# Fitting a nanobody to a helical patch on phosphopantetheine adenylyltransferase

This site on phosphopantetheine adenylyltransferase from Methanosarcina mazei mixes aromatic and aliphatic side chains with polar and charged ones, across helices, strands and loops. A binder has to cover the greasy parts without stranding the polar groups beside them. All structures and binding effects here come from prediction, not from laboratory measurement.

Target sequence: MPKVAVGGTFQYLHDGHARLIEKAFEIAGSGKVYIGLTSDEMLQKNHSVESYKIRRSRLLEYIKKMGVPEEKYEVTRLNDPCGPTIEEDFDHIIVSPETYPVALKINTIREKKGKKPLEIVYVEYVMAEDGIPISSTRISKGEIDRHGRLKKEA

Starting nanobody: QVQLQESGGGLVQAGGSLRLSCAASGSDFDEYAMGWYRQAPGKQRELVAAISGGSTTVYANSVKGRFTISRDNAANTVYLQMNSLKPEDTAVYYCNVIGGPLTLGDDEYWGQGTQVTVSS

Backbone model:
Amino acid sequence: MPKVAVGGTFQYLHDGHARLIEKAFEIAGSGKVYIGLTSDEMLQKNHSVESYKIRRSRLLEYIKKMGVPEEKYEVTRLNDPCGPTIEEDFDHIIVSPETYPVALKINTIREKKGKKPLEIVYVEYVMAEDGIPISSTRISKGEIDRHGRLKKEA
Amino acid sequence: QVQLQESGGGLVQAGGSLRLSCAASGSDFDEYAMGWYRQAPGKQRELVAAISGGSTTVYANSVKGRFTISRDNAANTVYLQMNSLKPEDTAVYYCNVIGGPLTLGDDEYWGQGTQVTVSS
């Protein structure tokens, strides 16, 4: 049964985040997805991000709406970018342009310890209507909604 | 402090091949991941390929199956083998450290790169 890791801040749960989560469940199949959600302590230099409690609640609500059984996933707090994936036997890690560096660091450490590296699954950006990537920053500035639709100009 | 020198670019016809090299100075080369990036005129810099301190790789979808990243830790060098080149691959190619000390804040450190030009 595959063990699939995916980590992130998941602010605003835009379509880019949805693509990552969908890919994680696709790869896991009958296995389990472990979602690492960044703690508020990890994000100290970015004060515009909602609290861990709010982000976790929205993430769980989103996955429930996908119809995924609760036993197929688990949300854990990350206080460290690498989380449990350095030591535990995960099979896959799902990454974005923002998180692929973390996965490469994890595998550098795992390989030095003689552990099997994680299979990295890279998911590229989801584009907004204007062909620029959807991002939480653009949503917070009011340029786009969480689906990448332009605000006040469309 | 790590110093990076890209080389191996040039002019090549479509369908051709080039091999880029990135020589790094310093004693900790195997401790960090390395990446190749490219920037075409009027476009943003984008990831092409990345490699862990060992053998794990990531590729942009546009280059999968055509480009291969590799490293020689004894030689402090990372390579990008580019096959089946297309005019769309025309860009300045850069190497950089992934997850190193140059990733703090908005400031990023980039070398001069090496020009790759693919003619039809």

Numbering runs sequentially along each chain, without an antibody scheme. Substitutions are always in the binder, and the contact partners named are always the target's.

Initially, the binder's framework and CDR3 meet target Tyr100. CDR2 runs along target Leu104, Asn107, Thr108 and Glu111, while CDR1 forms salt bridges with target Lys112. Each candidate is built on, and compared with, the best design so far.

## Y32D, G54L and P101V

Binder Tyr32 in CDR1 and Pro101 in CDR3 have no steady contacts, while the backbone of Gly54 in CDR2 hydrogen-bonds to target Glu111. This combination is predicted to impair binding severely. No reliable pose emerges. Leucine may crowd the helix or strain a turn that needs glycine.

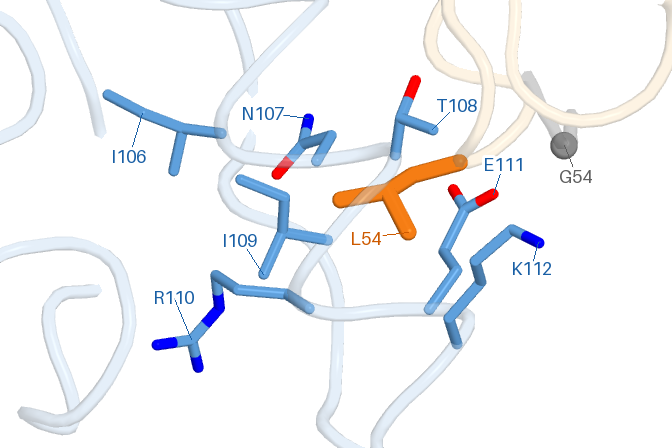
G54L laid onto the earlier pose near target Asn107, Thr108 and Glu111, with the old side chain gray, the new one orange and target residues blue. Only one of the repeated predictions is pictured each time, with dashes for its possible hydrogen bonds; a bond that most other predictions lack is treated as absent in the text.

## G53A, G105R and D106R

The backbone of binder Gly53 hydrogen-bonds to target Thr108; Gly105 and Asp106 in CDR3 lack steady partners. From what the model says, these substitutions likely enhance binding, and they are carried forward.

Ala53 only grazes Thr108 and Arg105 finds no partner, but Arg106 hydrogen-bonds to target Tyr100. CDR2 also gains contact with target Leu104 and another hydrogen bond to Glu111. Arginine's reach plausibly helps, though its contribution is not isolated.

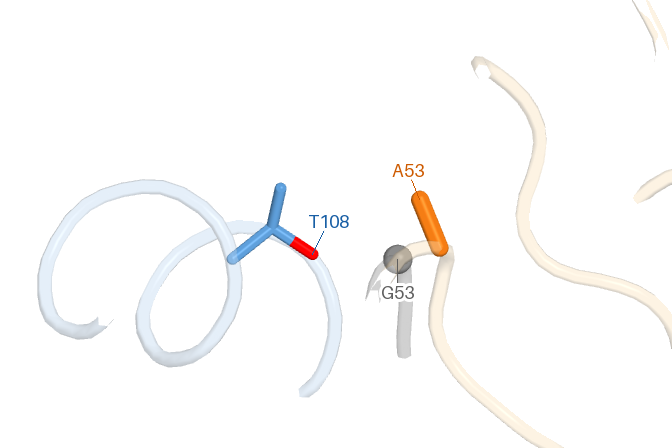
G53A beside target Thr108.

## Y32D, T56S and P101V

Binder Tyr32 and Pro101 still lack partners. Thr56 in CDR2 lies against target Leu104, Asn107 and Ile120, hydrogen-bonding to Asn107 and Glu111. Predicted affinity roughly matches the best design so far, which stays.

Ser56 retains only Asn107, Val101 brushes target Val102, and Asp32 remains unengaged. A salt bridge gained between binder Glu31 and target Lys112 may offset the losses.

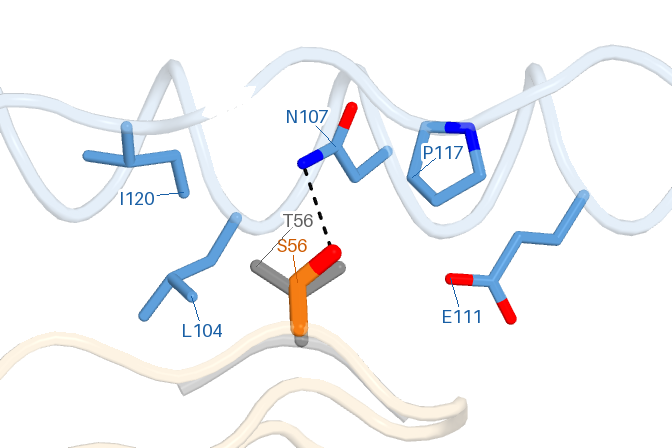
T56S among target Leu104, Asn107, Glu111 and Ile120.

## Y32D, S52G and G54L

Binder Tyr32 is unengaged, Ser52 in CDR2 rests on target Leu104, and Gly54 skims Thr108 and Glu111. The computed verdict is strongly unfavorable, without a trustworthy pose. Since Y32D was tolerated in the previous candidate, suspicion falls on G54L, the other substitution shared with the first.

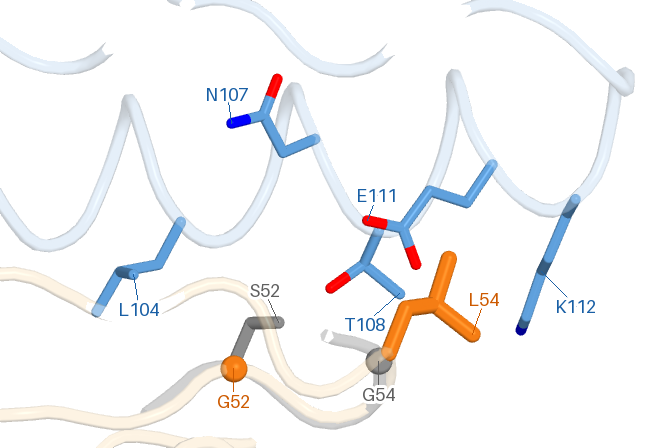
G54L and S52G laid onto the earlier pose near target Leu104, Thr108 and Glu111.

## A50Y, S55N and I98M

Binder Ala50 touches target Tyr100, Ser55 hydrogen-bonds to Glu111 through backbone and side chain, and Ile98 in CDR3 covers target Tyr100, Pro101 and Leu104. With these substitutions, affinity will probably fall sharply. The model cannot place the binder convincingly. Tyrosine may simply not fit where alanine already reaches the target.

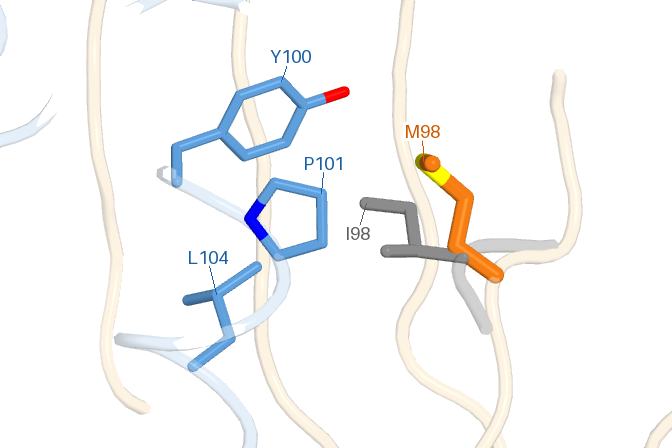
I98M laid onto the earlier pose beside target Tyr100, Pro101 and Leu104.

## S55R, T56I and V58I

Binder Ser55 and Thr56 hydrogen-bond to target Glu111, Thr56 also to Asn107, and Val58 sits against Leu104, Ile120 and Tyr122. The set is predicted to impair binding greatly, leaving the pose unresolved. Two hydroxyls disappear and every side chain grows, so lost hydrogen bonds and crowding are both plausible.

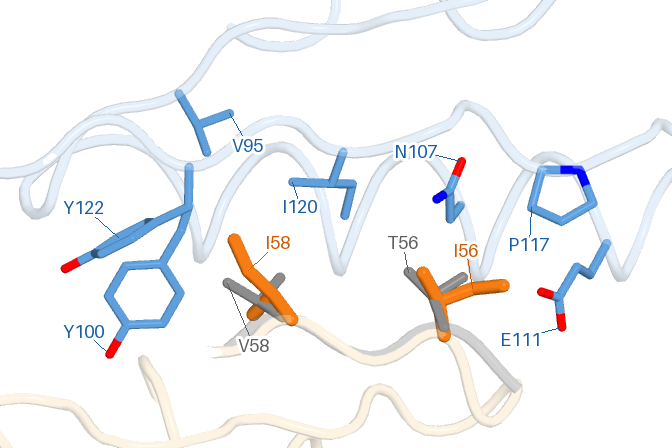
T56I and V58I laid onto the earlier pose near target Asn107, Glu111, Ile120 and Tyr122.

## A33V, S52G and P101V

Binder Ala33 in CDR1 just reaches target Leu104, Ser52 rests on it, and binder Pro101 has no steady partner. The model indicates that binding likely improves, and all three are kept.

Val33 now lies against target Pro101 and Leu104, and Val101 against target Pro101 and Val102. Gly52 makes only light contact, while the Gly54 backbone gains a hydrogen bond to target Thr108. The valines probably cover the helix's nonpolar start better, and glycine may let CDR2 settle. P101V brought no net gain in earlier company, so context seems to matter.

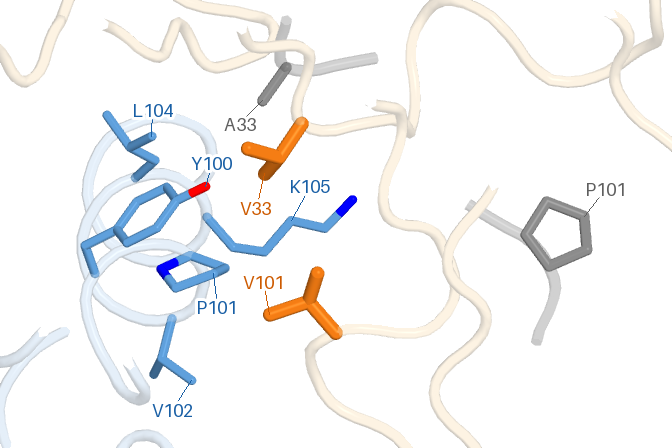
A33V and P101V beside target Pro101, Val102 and Leu104.

## G52S, L102Y and L104F

Binder Gly52 skims target Leu104 and Thr108. In CDR3, Leu102 contacts target Pro81, Cys82 and Lys105, and the binder's own Leu104 meets Gln44. Predicted affinity drops far below the best design so far, with no dependable pose. Two aromatic rings may overload CDR3, although restoring serine could also contribute.

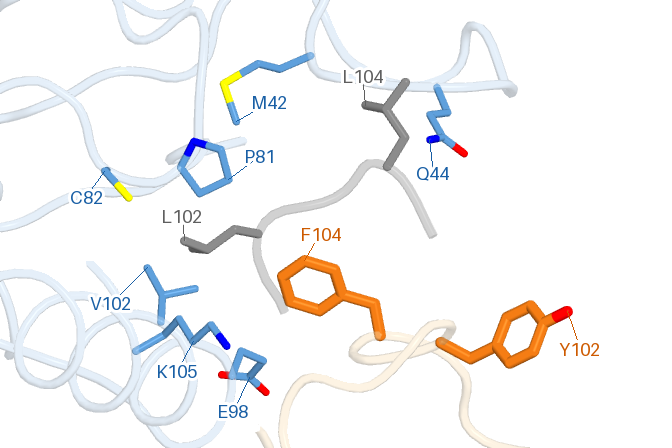
L102Y and L104F laid onto the earlier pose near target Gln44, Pro81, Cys82 and Lys105.

## T57I, I98L and L102F

Binder Thr57 grazes target Leu104, Ile98 touches target Pro101, and Leu102 sits against Pro81, Cys82 and Lys105. The modelled verdict is unfavorable.

Ile57 and Leu98 keep the old contacts, while Phe102 trades Pro81 for target Ile109. Binder Val33 loses target Pro101, and Arg106 loses a hydrogen bond to the Glu98 backbone. The ring may be nudging its neighbors out of place.

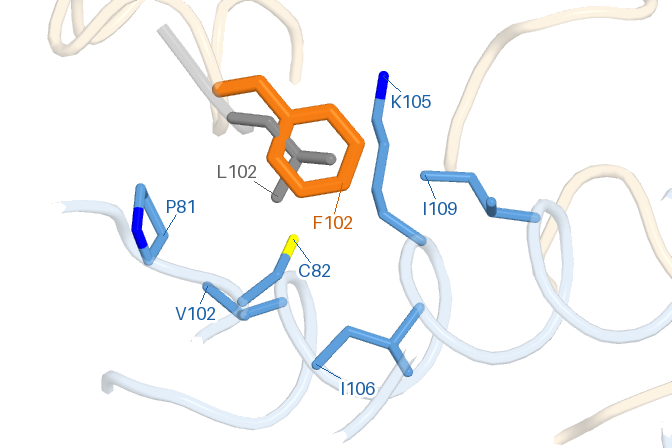
L102F among target Pro81, Cys82, Lys105 and Ile109.

## V33L, A53H and G54T

Binder Val33 covers target Pro101 and Leu104, Ala53 brushes Thr108, and the Gly54 backbone hydrogen-bonds to Thr108. Affinity is expected to decrease steeply, and no credible pose is found. All three substitutions add bulk against the helix, where room is probably scarce.

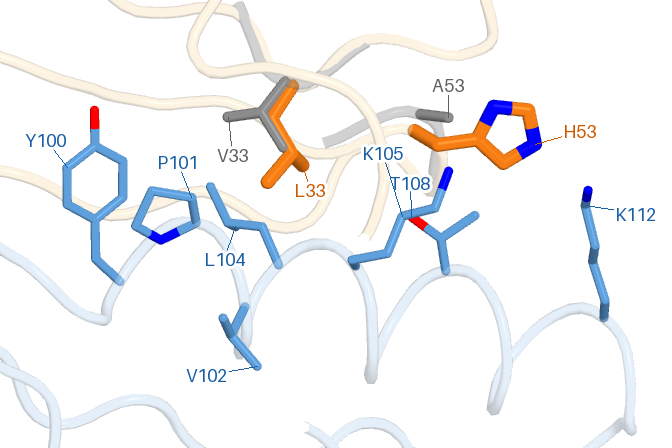
V33L and A53H laid onto the earlier pose near target Pro101, Leu104 and Thr108.

## G52S, T56S and V101P

Binder Gly52 lightly meets target Leu104 and Thr108, Thr56 now rests on Asn107 and Pro117, and Val101 covers target Pro101 and Val102. This candidate is predicted to weaken binding.

Ser52 regains Leu104 and Ser56 hydrogen-bonds to Asn107, but the restored proline only skims the helix farther along. Binder Val33 loses target Pro101, and Gly54 loses its bond to Thr108. Gly52 and Val101 may therefore help seat the loops together.

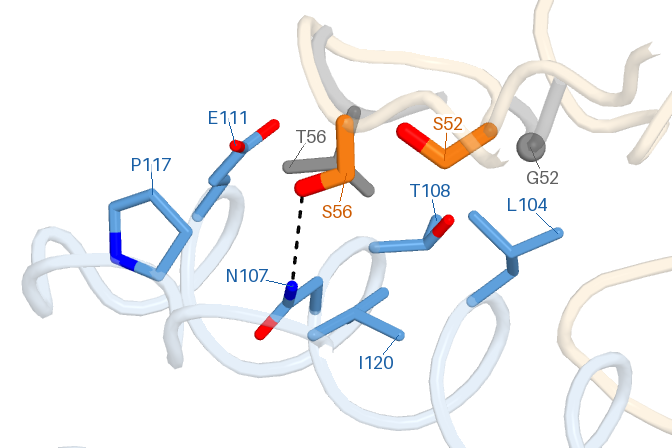
T56S and G52S near target Leu104, Asn107 and Thr108.

## T56S, L102F and R106D

Binder Thr56 touches target Asn107 and Pro117, and Leu102 touches Pro81, Cys82 and Lys105. Arg106 lies against target Pro101 and hydrogen-bonds to the Glu98 backbone. According to the model, binding likely diminishes greatly, and the pose becomes uncertain. Aspartate cannot donate arginine's hydrogen bond and may be repelled by Glu98, compounding any cost of Phe102.

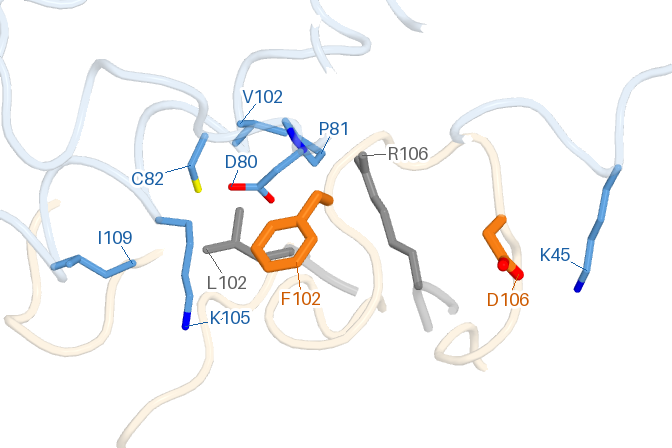
L102F and R106D with target Pro81, Cys82, Val102 and Lys105.

## V33L, S55D and L102I

Binder Val33 contacts target Pro101 and Leu104, Ser55 hydrogen-bonds to Glu111, and Leu102 meets Pro81, Cys82 and Lys105. Computed affinity is far lower than for the best design so far.

The pose shifts. Leu33 keeps only Leu104, Asp55 scarcely reaches Glu111, and Ile102 has no steady partner. Binder Gly54 and Val101 also lose their hold. Placing a carboxylate beside Glu111 is a likely contributor.

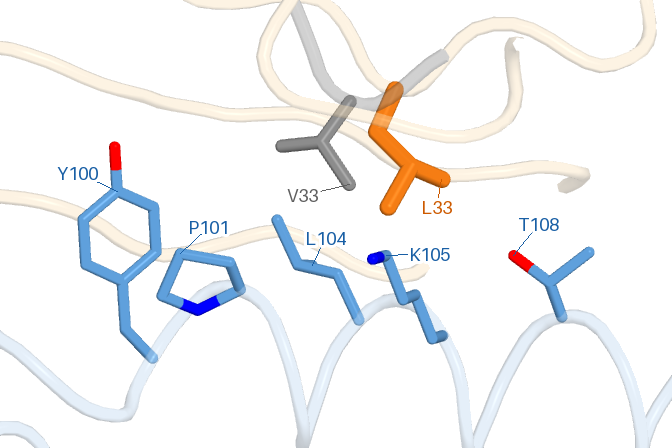
V33L near target Pro101, Leu104 and Lys105.

## I51V, V58L and Y59E

Binder Ile51 and Tyr59 graze target Leu104 and Tyr122 respectively, while Val58 spans Tyr100, Leu104, Ile120 and Tyr122. The predicted verdict is neutral, so nothing is adopted.

Val51 still grazes Leu104, Leu58 keeps only the tyrosines, Glu59 disengages, and binder Asn61 loses its backbone hydrogen bond to target Glu124. The contacts do not explain why these losses cost so little.

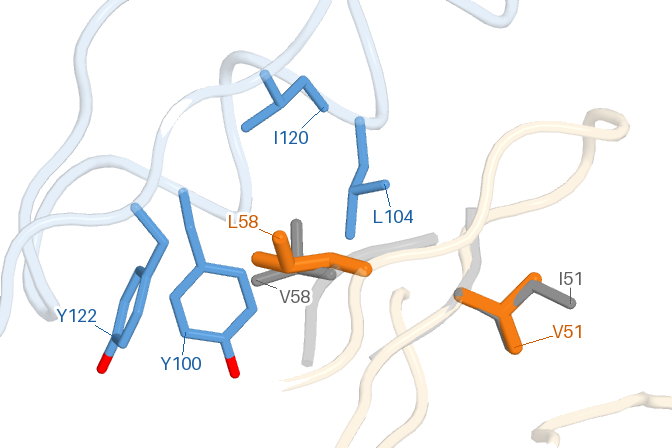
V58L and I51V near target Tyr100, Leu104, Ile120 and Tyr122.

## Y32D, T56S and L104G

Binder Tyr32 has no steady partner, Thr56 rests on target Asn107 and Pro117, and binder Leu104 touches Gln44. With these substitutions, affinity will probably increase, and they are carried forward.

Asp32 brushes target Lys105, Ser56 hydrogen-bonds to Asn107, and Gly104 grazes Pro81. Binder Val33 and Val101 gain Lys105, while Leu102 exchanges Cys82 for Ile109. Y32D and T56S gave no gain earlier, so glycine freeing CDR3 to approach the helix is an attractive explanation, but L104G is never tested alone.

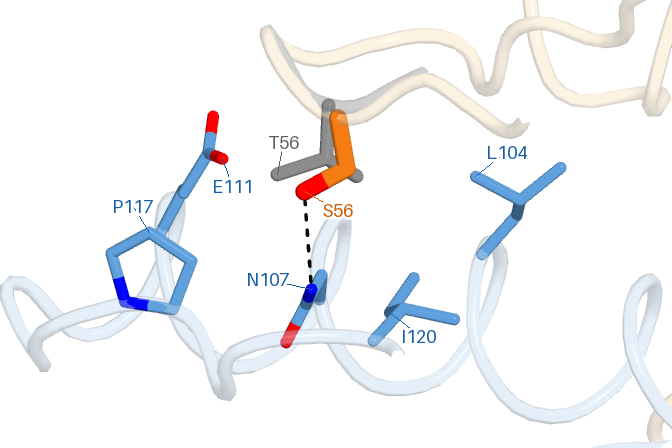
T56S among target Asn107, Glu111, Pro117 and Ile120.

## What the target asks of a binder

The last candidate is the best overall, with a confidently modelled interface and predicted binding far better than the start. It carries Y32D, A33V, S52G, G53A, T56S, P101V, L104G, G105R and D106R.

Final sequence: QVQLQESGGGLVQAGGSLRLSCAASGSDFDEDVMGWYRQAPGKQRELVAAIGAGSSTVYANSVKGRFTISRDNAANTVYLQMNSLKPEDTAVYYCNVIGGVLTGRRDEYWGQGTQVTVSS

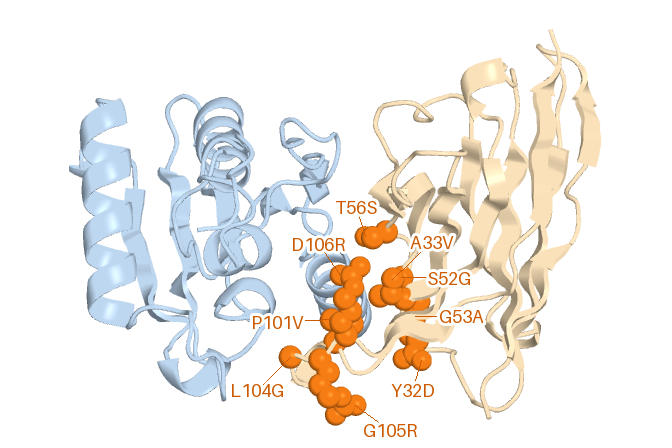
The final complex, with the target pale blue, the binder pale orange and side chains that differ from the start as orange spheres.

The predictions favor moderate-sized aliphatic side chains over the target's nonpolar surface. Binder Val33, Ile98 and Val101 gather around target Pro101, Leu102 meets target Lys105 and Ile109, and Val58 spans target Tyr100, Leu104, Ile120 and Tyr122. Binder Tyr37, Leu47 and Ala50 further enclose Tyr100.

Along the helix, they favor a compact CDR2, with glycine at binder positions 52 and 54 and alanine at 53, so that its backbone can reach target Thr108. Small hydroxyl side chains at 55 and 56 suit target Glu111 and Asn107. At the edges, binder Glu31 pairs with target Lys112, and Arg106 donates hydrogen bonds to the backbone of target Pro97 and Glu98. Glycine at binder position 104 appears to suit this arrangement.

The predictions disfavor candidates that enlarge binder Gly54 or Val33, replace Ser55 or Leu102, or return Arg106 to aspartate. Because substitutions always came in groups, these are recurring or chemically plausible patterns, and no single position's effect is established.